A minibinder and its variants against an ester cyclase

The starting design is an 86-residue helical minibinder that lies across strands, helices and loops of its target, an ester cyclase from the Terrabacteria group. All the structures and binding effects described here are computed, and none has been measured at the bench.

Target sequence: MDPTSAARRWADTWSRAWPQRDVEAIAALYADGAVYRSPAFGPPDLGLSGVRRYLNENLPAEENIECWFGQPIVSGDRAAIEWWGSWTEQNQELSFAGVTVLRFDDRGKVVEHRDYDNHVERRQPPYADW

Starting design: SIYDKYLEELEDESISLERVYEIIFKAGRTRRAVHLLYELLRAERAGLDDGDPEFRERKKLLLRVAKAAVERRKKREEREERERRQ

Structure prediction before any mutation:
């Protein structure tokens, strides 16, 4: 699969599946040997079992999820995709904005995933011409 | 269970941030917990500690978020164990 198509599929799937907390739909984007880092400096979650573990830890904590994904920036087998997310967690309104850096295999599955993000304690959508 | 031990440790408001890091990455990591942890680690490097009221309140928030994550992990594993026995 062409990397641009893989990056678009990743963003489209996350944009739909994240608010639905659909762990299996998201996990299907990843290769068996994927390396998932969130945060970038923390220990990785390895393989599909690691990806599922990460998602099962995070997604149930997040209520009333809204999210937005930007147009992928693609170079070779790598992509950078900007995203914004807002949710309620432990009675607090939150927003996170970040970039995920991905690498794809020849099938368009993710072999490397790395998150960089910041947050604020309020709901804040992307600016109007984002 | 190991989760009950972690939950007991997280009830201690004097728990070290290093120990909270270990618990979170073993049994209850969420994006929110990680960001709160790094916020408090930065404050600690700047010389703040449990003697500072704002530090204490933010640490209480971290512990609440971490406990919720560990509890969800515990419940998920209990459900999966029950389903395996059927």
């Amino acid at each position: 699969m062409d990397p641009t198509s893989a990056a678009r599929r990743w963003a489209d799937t996350w944009s739909r599946a994240w608010p639905q907390r659909d762990v299996e739909a998201i996990a299907a984007l990843y290769a068996d040997g994927a390396v998932y880092r969130s945060p970038a400096f923390g220990p990785p979650d390895l393989g599909l079992s690691g990806v599922r573990r990460y998602l099962n830890e995070n997604l149930p904590a997040e209520e009333n999820i809204e999210c937005w994904f930007g147009q992928p920036i693609v170079s070779g087998d790598r992509a950078a995709i900007e995203w914004w997310g807002s949710w309620t967690e432990q009675n607090q309104e939150l927003s996170f904005a970040g970039v995920t850096v991905l690498r794809f295999d020849d099938r368009g599955k993710v072999v490397e995933h790395r998150d960089y993000d910041n947050h604020v304690e309020r709901r804040q959508p992307p600016y109007a011409d984002w | 269970s190991i989760y009950d031990k972690y939950l007991e440790e997280l009830e201690d408001e004097s728990i070290s941030l290093e120990r909270v890091y270990e618990i979170i990455f073993k049994a209850g990591r969420t994006r929110r917990a990680v960001h709160l942890l790094y916020e408090l680690l930065r404050a600690e490097r700047a010389g703040l500690d449990d003697g500072d009221p704002e530090f204490r309140e933010r640490k209480k928030l971290l512990l609440r978020v971490a406990k919720a994550a560990v509890e969800r992990r515990k419940k998920r594993e209990e459900r999966e164990e029950r389903e395996r026995r059927q």

The binder's third helix presents R31, R32 and H35 to the target's strands, with R31 lying against target W83, W87 and F96 and pairing with D115 and D117. Binder F25, V34 and Y38 gather around P39 in a target loop. The fourth helix runs past target Q90 to the helical stretch around target N56 and E57. Each mutant is made from the best design so far, the incumbent, and ranked against it.

What R64→D + R76→L does is reduce predicted binding. In the fourth helix, R76 hydrogen-bonds to the backbone of target N56 and forms a salt bridge with E57, whereas leucine only grazes N56. Position 64 brushes target Q90 either way. The lost polar contacts are a plausible cost, though the aspartate may contribute.

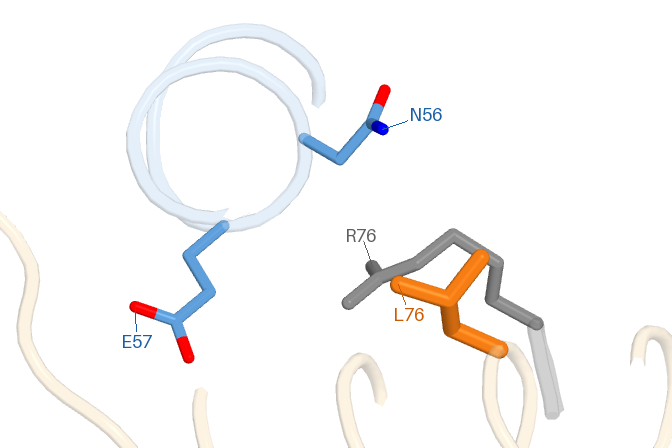
R76→L beside target N56 and E57, with the old side chain in gray, the new one in orange and target residues in blue. In every panel, a dashed line is a polar contact in that particular model; the text counts only contacts that most of the models share.

When Q86→R is introduced, modelled binding is essentially unchanged. This is the binder's last residue, and neither side chain makes lasting contact with the target.

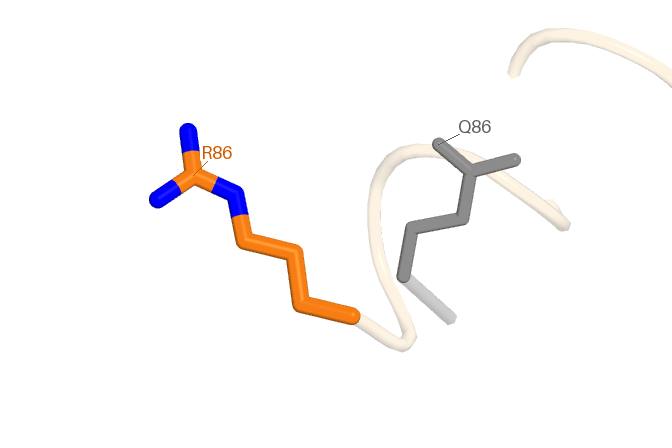
Q86→R, with no target residue near enough to draw.

A27→L is computed to be a probable wash. Alanine here in the second helix only skims target E57, and leucine, for all its extra bulk, does no more.

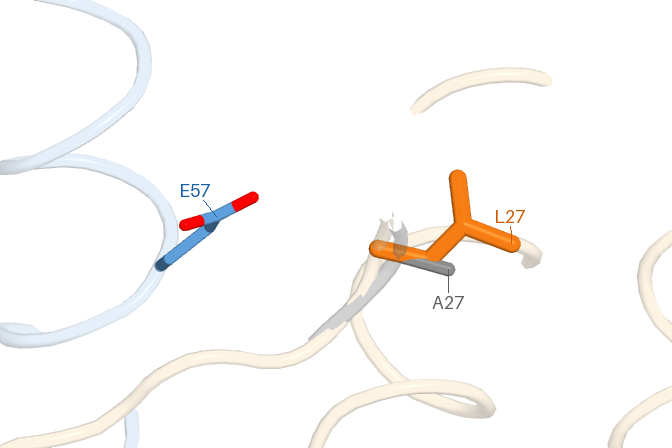
A27→L beside target E57.

The Y38→F mutant is predicted to bind about as tightly as the incumbent. The third-helix ring eases off target P39, and binder T30 leaves target N58. Neither the hydroxyl nor close packing by this ring seems to matter much.

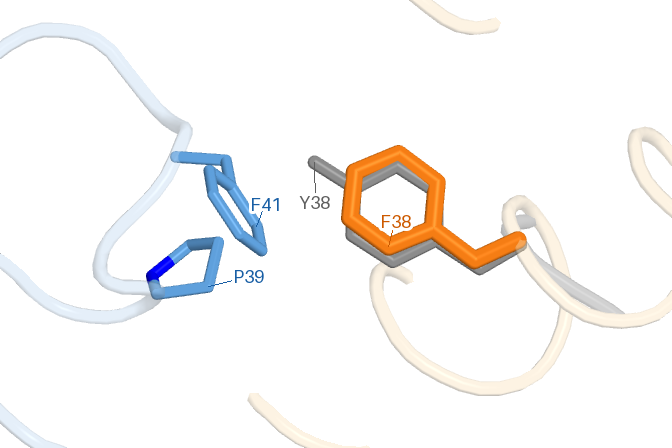
Y38→F near target P39 and F41.

The computed call for R32→I + R76→S is a gain, and this mutant becomes the incumbent. R32 hydrogen-bonds to target Q92 and H119 and pairs with E121. Isoleucine gives up those bonds, stays against E89 and L94, and packs against F96 and H119, while binder T30 moves from target N58 to a hydrogen bond with E89. S76 loses the arginine's hold on target N56 and E57. A nonpolar side chain may suit the surface around target L94 and F96, but the two mutations are not separated here.

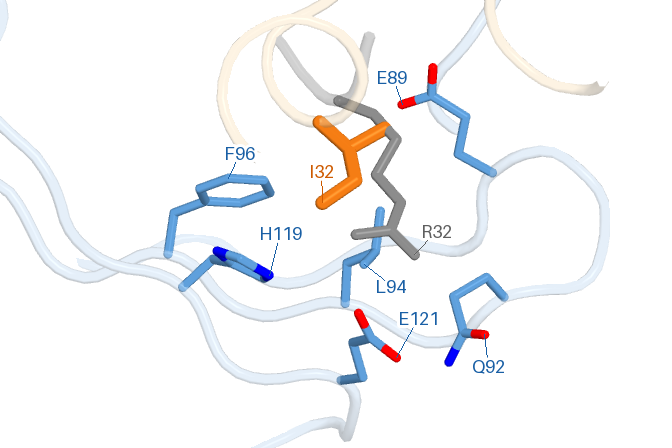
R32→I among target E89, Q92, L94, F96, H119 and E121.

R31→Y + E39→T gives a large loss of predicted affinity. Tyrosine keeps the packing against target W83, W87 and F96 and hydrogen-bonds to D117, but a neutral ring cannot replace the salt bridges to D115 and D117. Binder T30 also lets go of target E89. Position 39 hardly reaches target H119 before or after, so the missing charge at 31 is the likelier cause.

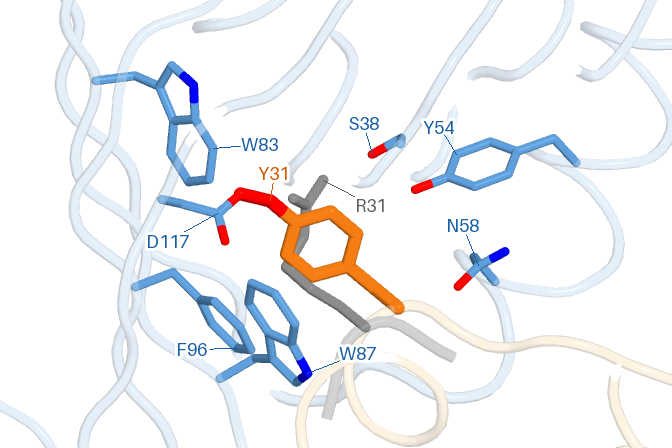
R31→Y among target S38, Y54, N58, W83, W87, F96 and D117.

What R58→K + R64→V does is leave predicted binding about where it was. Lysine drops the salt bridge to target E121, and valine trades a hydrogen bond to the backbone of target Q90 for packing against that residue. Both polar contacts from the fourth helix look dispensable, at least in this combination.

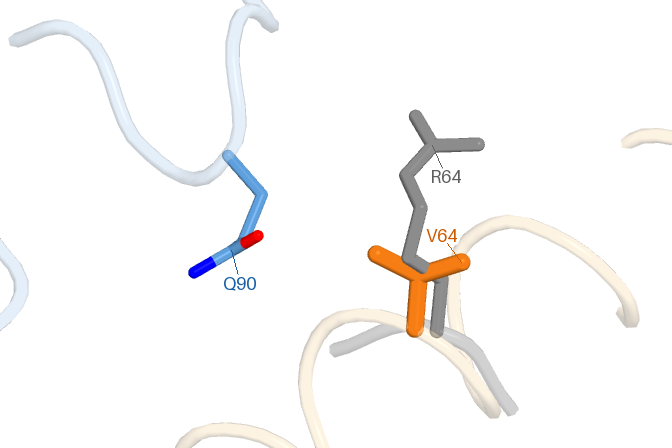
R64→V beside target Q90.

When R72→P + R73→F goes into the incumbent, modelled binding weakens. Proline loses the contact with target A61. Phenylalanine removes a positive charge near target R53, but it can only lean on E57, where arginine makes a salt bridge. Proline also lacks the amide hydrogen that a helix needs, so the cost could lie in the fourth helix's stability as well as its contacts.

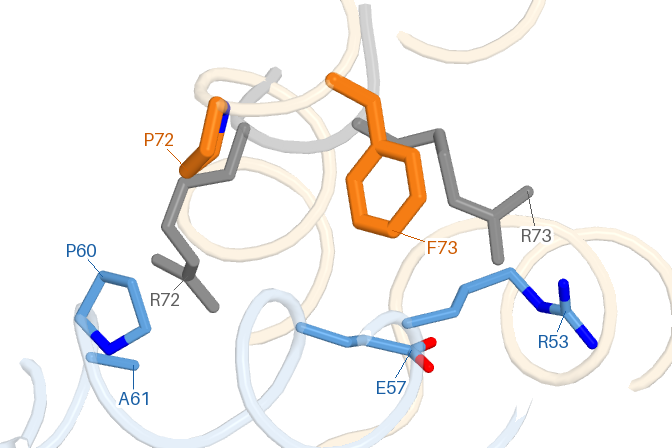
R72→P + R73→F near target R53, E57, P60 and A61.

V34→W + H35→L is a probable impairment, and is computed to be a large one. H35 lies along target F96, D117, N118 and H119, hydrogen-bonding to D117 and H119, while leucine retains only packing with F96 and H119. Tryptophan extends from target P39 to P43, and binder R31 and T30 lose contact with target W87 and E89, respectively. Lost hydrogen bonds, a third helix nudged by the bulky ring, or both could be responsible.

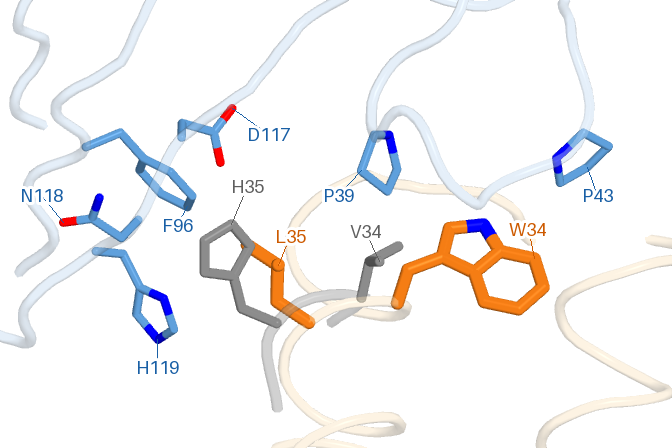
V34→W + H35→L with target P39, P43, F96, D117, N118 and H119.

The V34→I + V65→T mutant is expected to bind less tightly than the incumbent. Position 34 still rests on target P39 and position 65 on target Q90, so their own contacts explain little. Binder R64 loses its hydrogen bond to Q90, but that loss is tolerated in the R58→K + R64→V mutant.

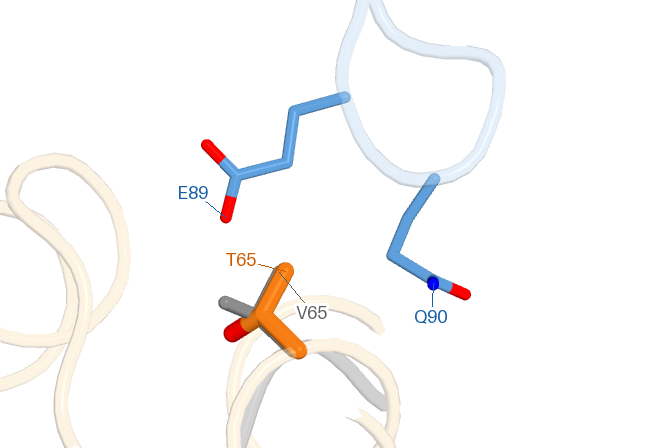
V65→T beside target E89 and Q90.

The computed call for R64→Q is no change. Glutamine keeps the hydrogen bond to the backbone of target Q90, which suggests that this position has no need of a positive charge.

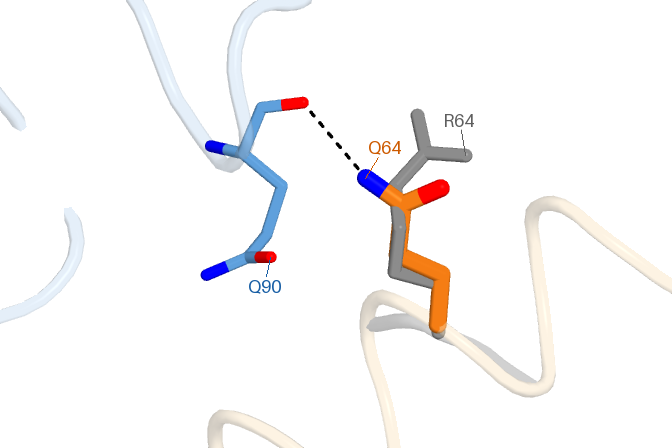
R64→Q beside target Q90.

R31→Y + L61→N brings a steep drop in predicted affinity. Tyrosine now hydrogen-bonds to target S38, D115 and D117 and keeps the aromatic packing, yet the salt bridges are again absent, and binder H35 loses its bond to target H119. In the fourth helix, asparagine replaces packing against target Q92 with a hydrogen bond. Both mutants carrying Y31 fare much worse, which points to a need for charge here, although each has a second mutation.

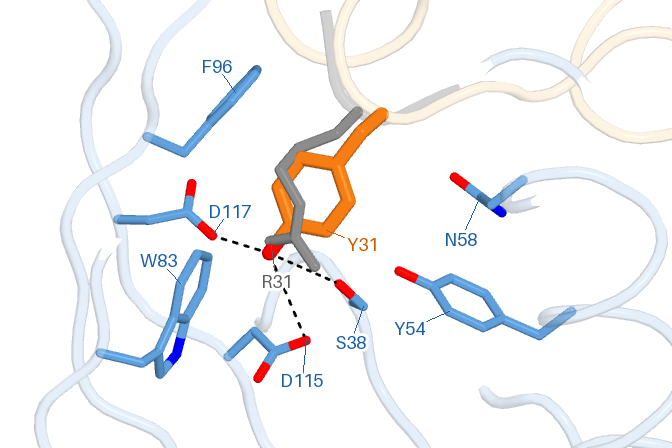
R31→Y among target S38, Y54, N58, W83, F96, D115 and D117.

What L61→I + A68→L does is sharply reduce predicted binding. Isoleucine draws back from target Q92, while leucine sits against target Q90 as alanine does. Binder T30 loses target E89, and binder R64 loses its bond to Q90. Earlier branching at 61 or added bulk at 68 may spoil the fourth helix's fit against this turn of the target.

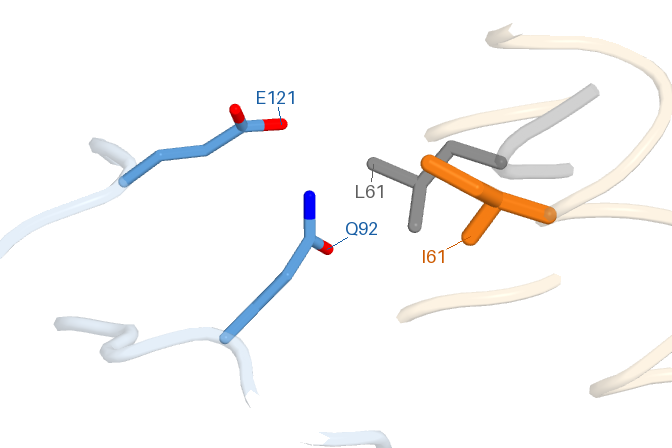
L61→I near target Q92 and E121.

When R64→F + R72→M is introduced, modelled binding is greatly weakened. In the incumbent these arginines touch target Q90 and A61, respectively. The mutant cannot be placed reliably on the target, so there are no new contacts from which to read a cause.

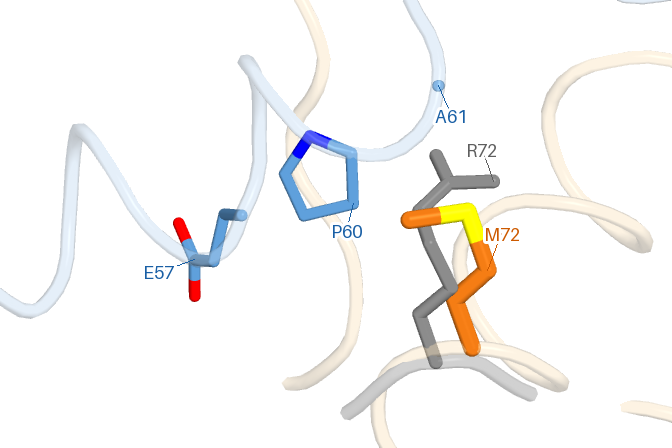
R72→M with target E57, P60 and A61.

I24→L + I32→Y is computed to be a probable improvement, and both mutations are carried forward. Tyrosine keeps the packing against target E89, L94 and F96, gives up H119, and reaches Q92 and E121, hydrogen-bonding to the latter. A ring with a polar tip seems well matched to a greasy patch with an acidic rim. Position 24, in the second helix, stays off the target either way, though an indirect contribution cannot be excluded.

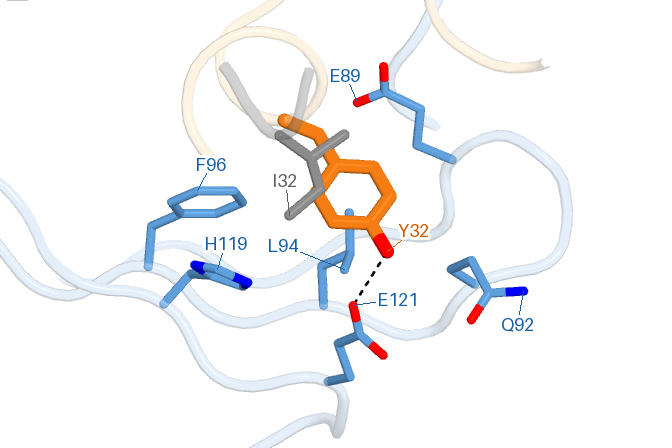
I32→Y among target E89, Q92, L94, F96, H119 and E121.

The V34→S mutant is predicted to bind less tightly than the incumbent. Valine sits against target P39, which the small, polar serine scarcely reaches. The neighbours loosen too: binder F25 comes off target P39 and G42, and binder R29 loses its hydrogen bond to the backbone of target S38. Valine apparently helps seat this whole edge of the interface.

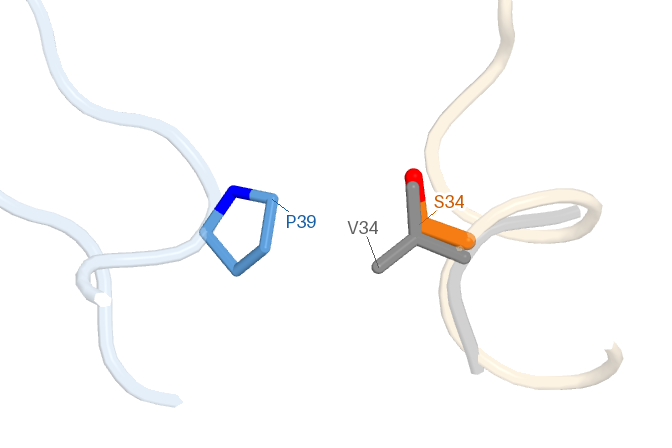
V34→S beside target P39.

The computed call for S76→R is a gain, making this mutant the incumbent. Serine has no lasting contact, while the longer arginine packs against target N56 and hydrogen-bonds to its backbone, although binder R73 gives up packing against target E57. As a lone mutation, this shows the arginine's predicted value, and it suggests that R32→I + R76→S gains in spite of the serine.

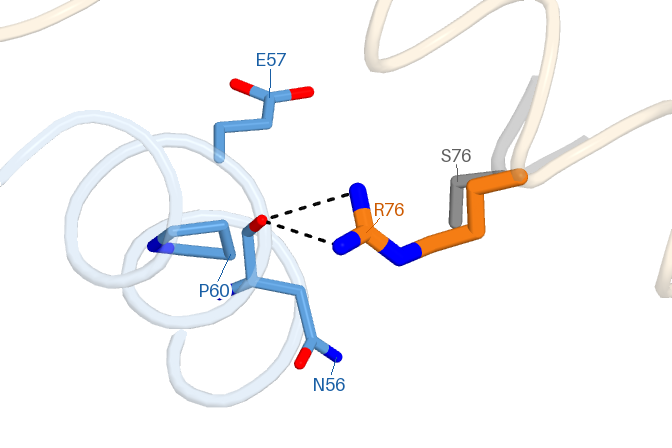
S76→R near target N56, E57 and P60.

Y21→R + Y32→R gives a large loss of predicted affinity. Arginine at 32 forms a salt bridge with target E121 and a hydrogen bond to Q92 but leaves F96, and binder T30 no longer packs against target E89. Position 21, in the second helix, loses only a glancing touch on target G42 and P43. Its share is unknown, but the result fits the idea that covering F96 is worth more than pairing charges with E121.

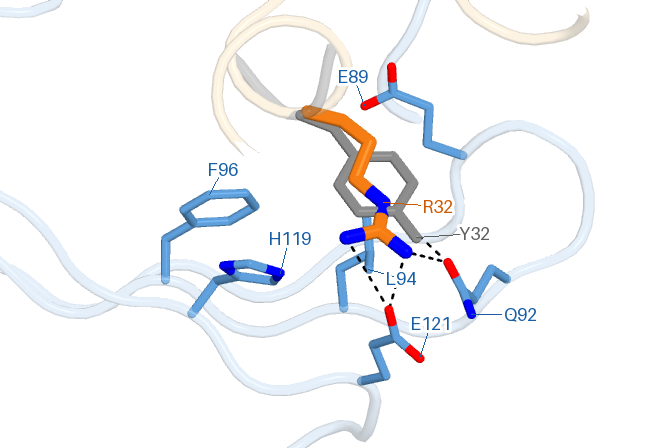
Y32→R among target E89, Q92, L94, F96, H119 and E121.

The best design of the series differs from the start by I24→L + R32→Y, with position 76 back at its original arginine. It ranks far above the start in predicted binding, and its interface is modelled with confidence.

Final design: SIYDKYLEELEDESISLERVYEILFKAGRTRYAVHLLYELLRAERAGLDDGDPEFRERKKLLLRVAKAAVERRKKREEREERERRQ

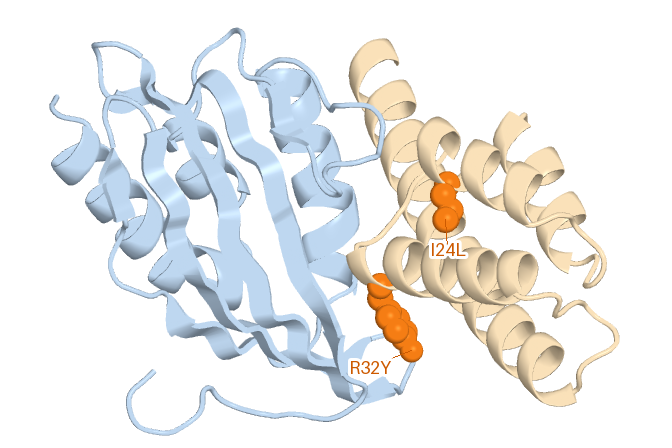
The whole final complex, with the target in pale blue, the binder in pale orange and the side chains that differ from the start as orange spheres.

Against this target, the predictions favor an interface centred on the binder's third helix. They favor arginine at 31, lying against the target's aromatics and pairing with D115 and D117, and histidine at 35, hydrogen-bonding to target D117 and H119. At 32 they favor a side chain that covers target L94 and F96, best of all a tyrosine that also bonds to E121. These three preferences are inferred from paired mutations. Single mutations support valine at 34, beside binder F25 on target P39, and arginine at 76, reaching target N56.

There appears to be latitude at binder positions 27, 38, 58 and 86, and glutamine serves at 64. The predictions argue against removing the charge at 31, returning arginine to 32 or shrinking 34 to serine. With less certainty about which mutation is to blame, they also disfavor extra bulk at 34 or 68, leucine at 35, replacements for L61, V65, R72 or R73, and aspartate or phenylalanine at 64.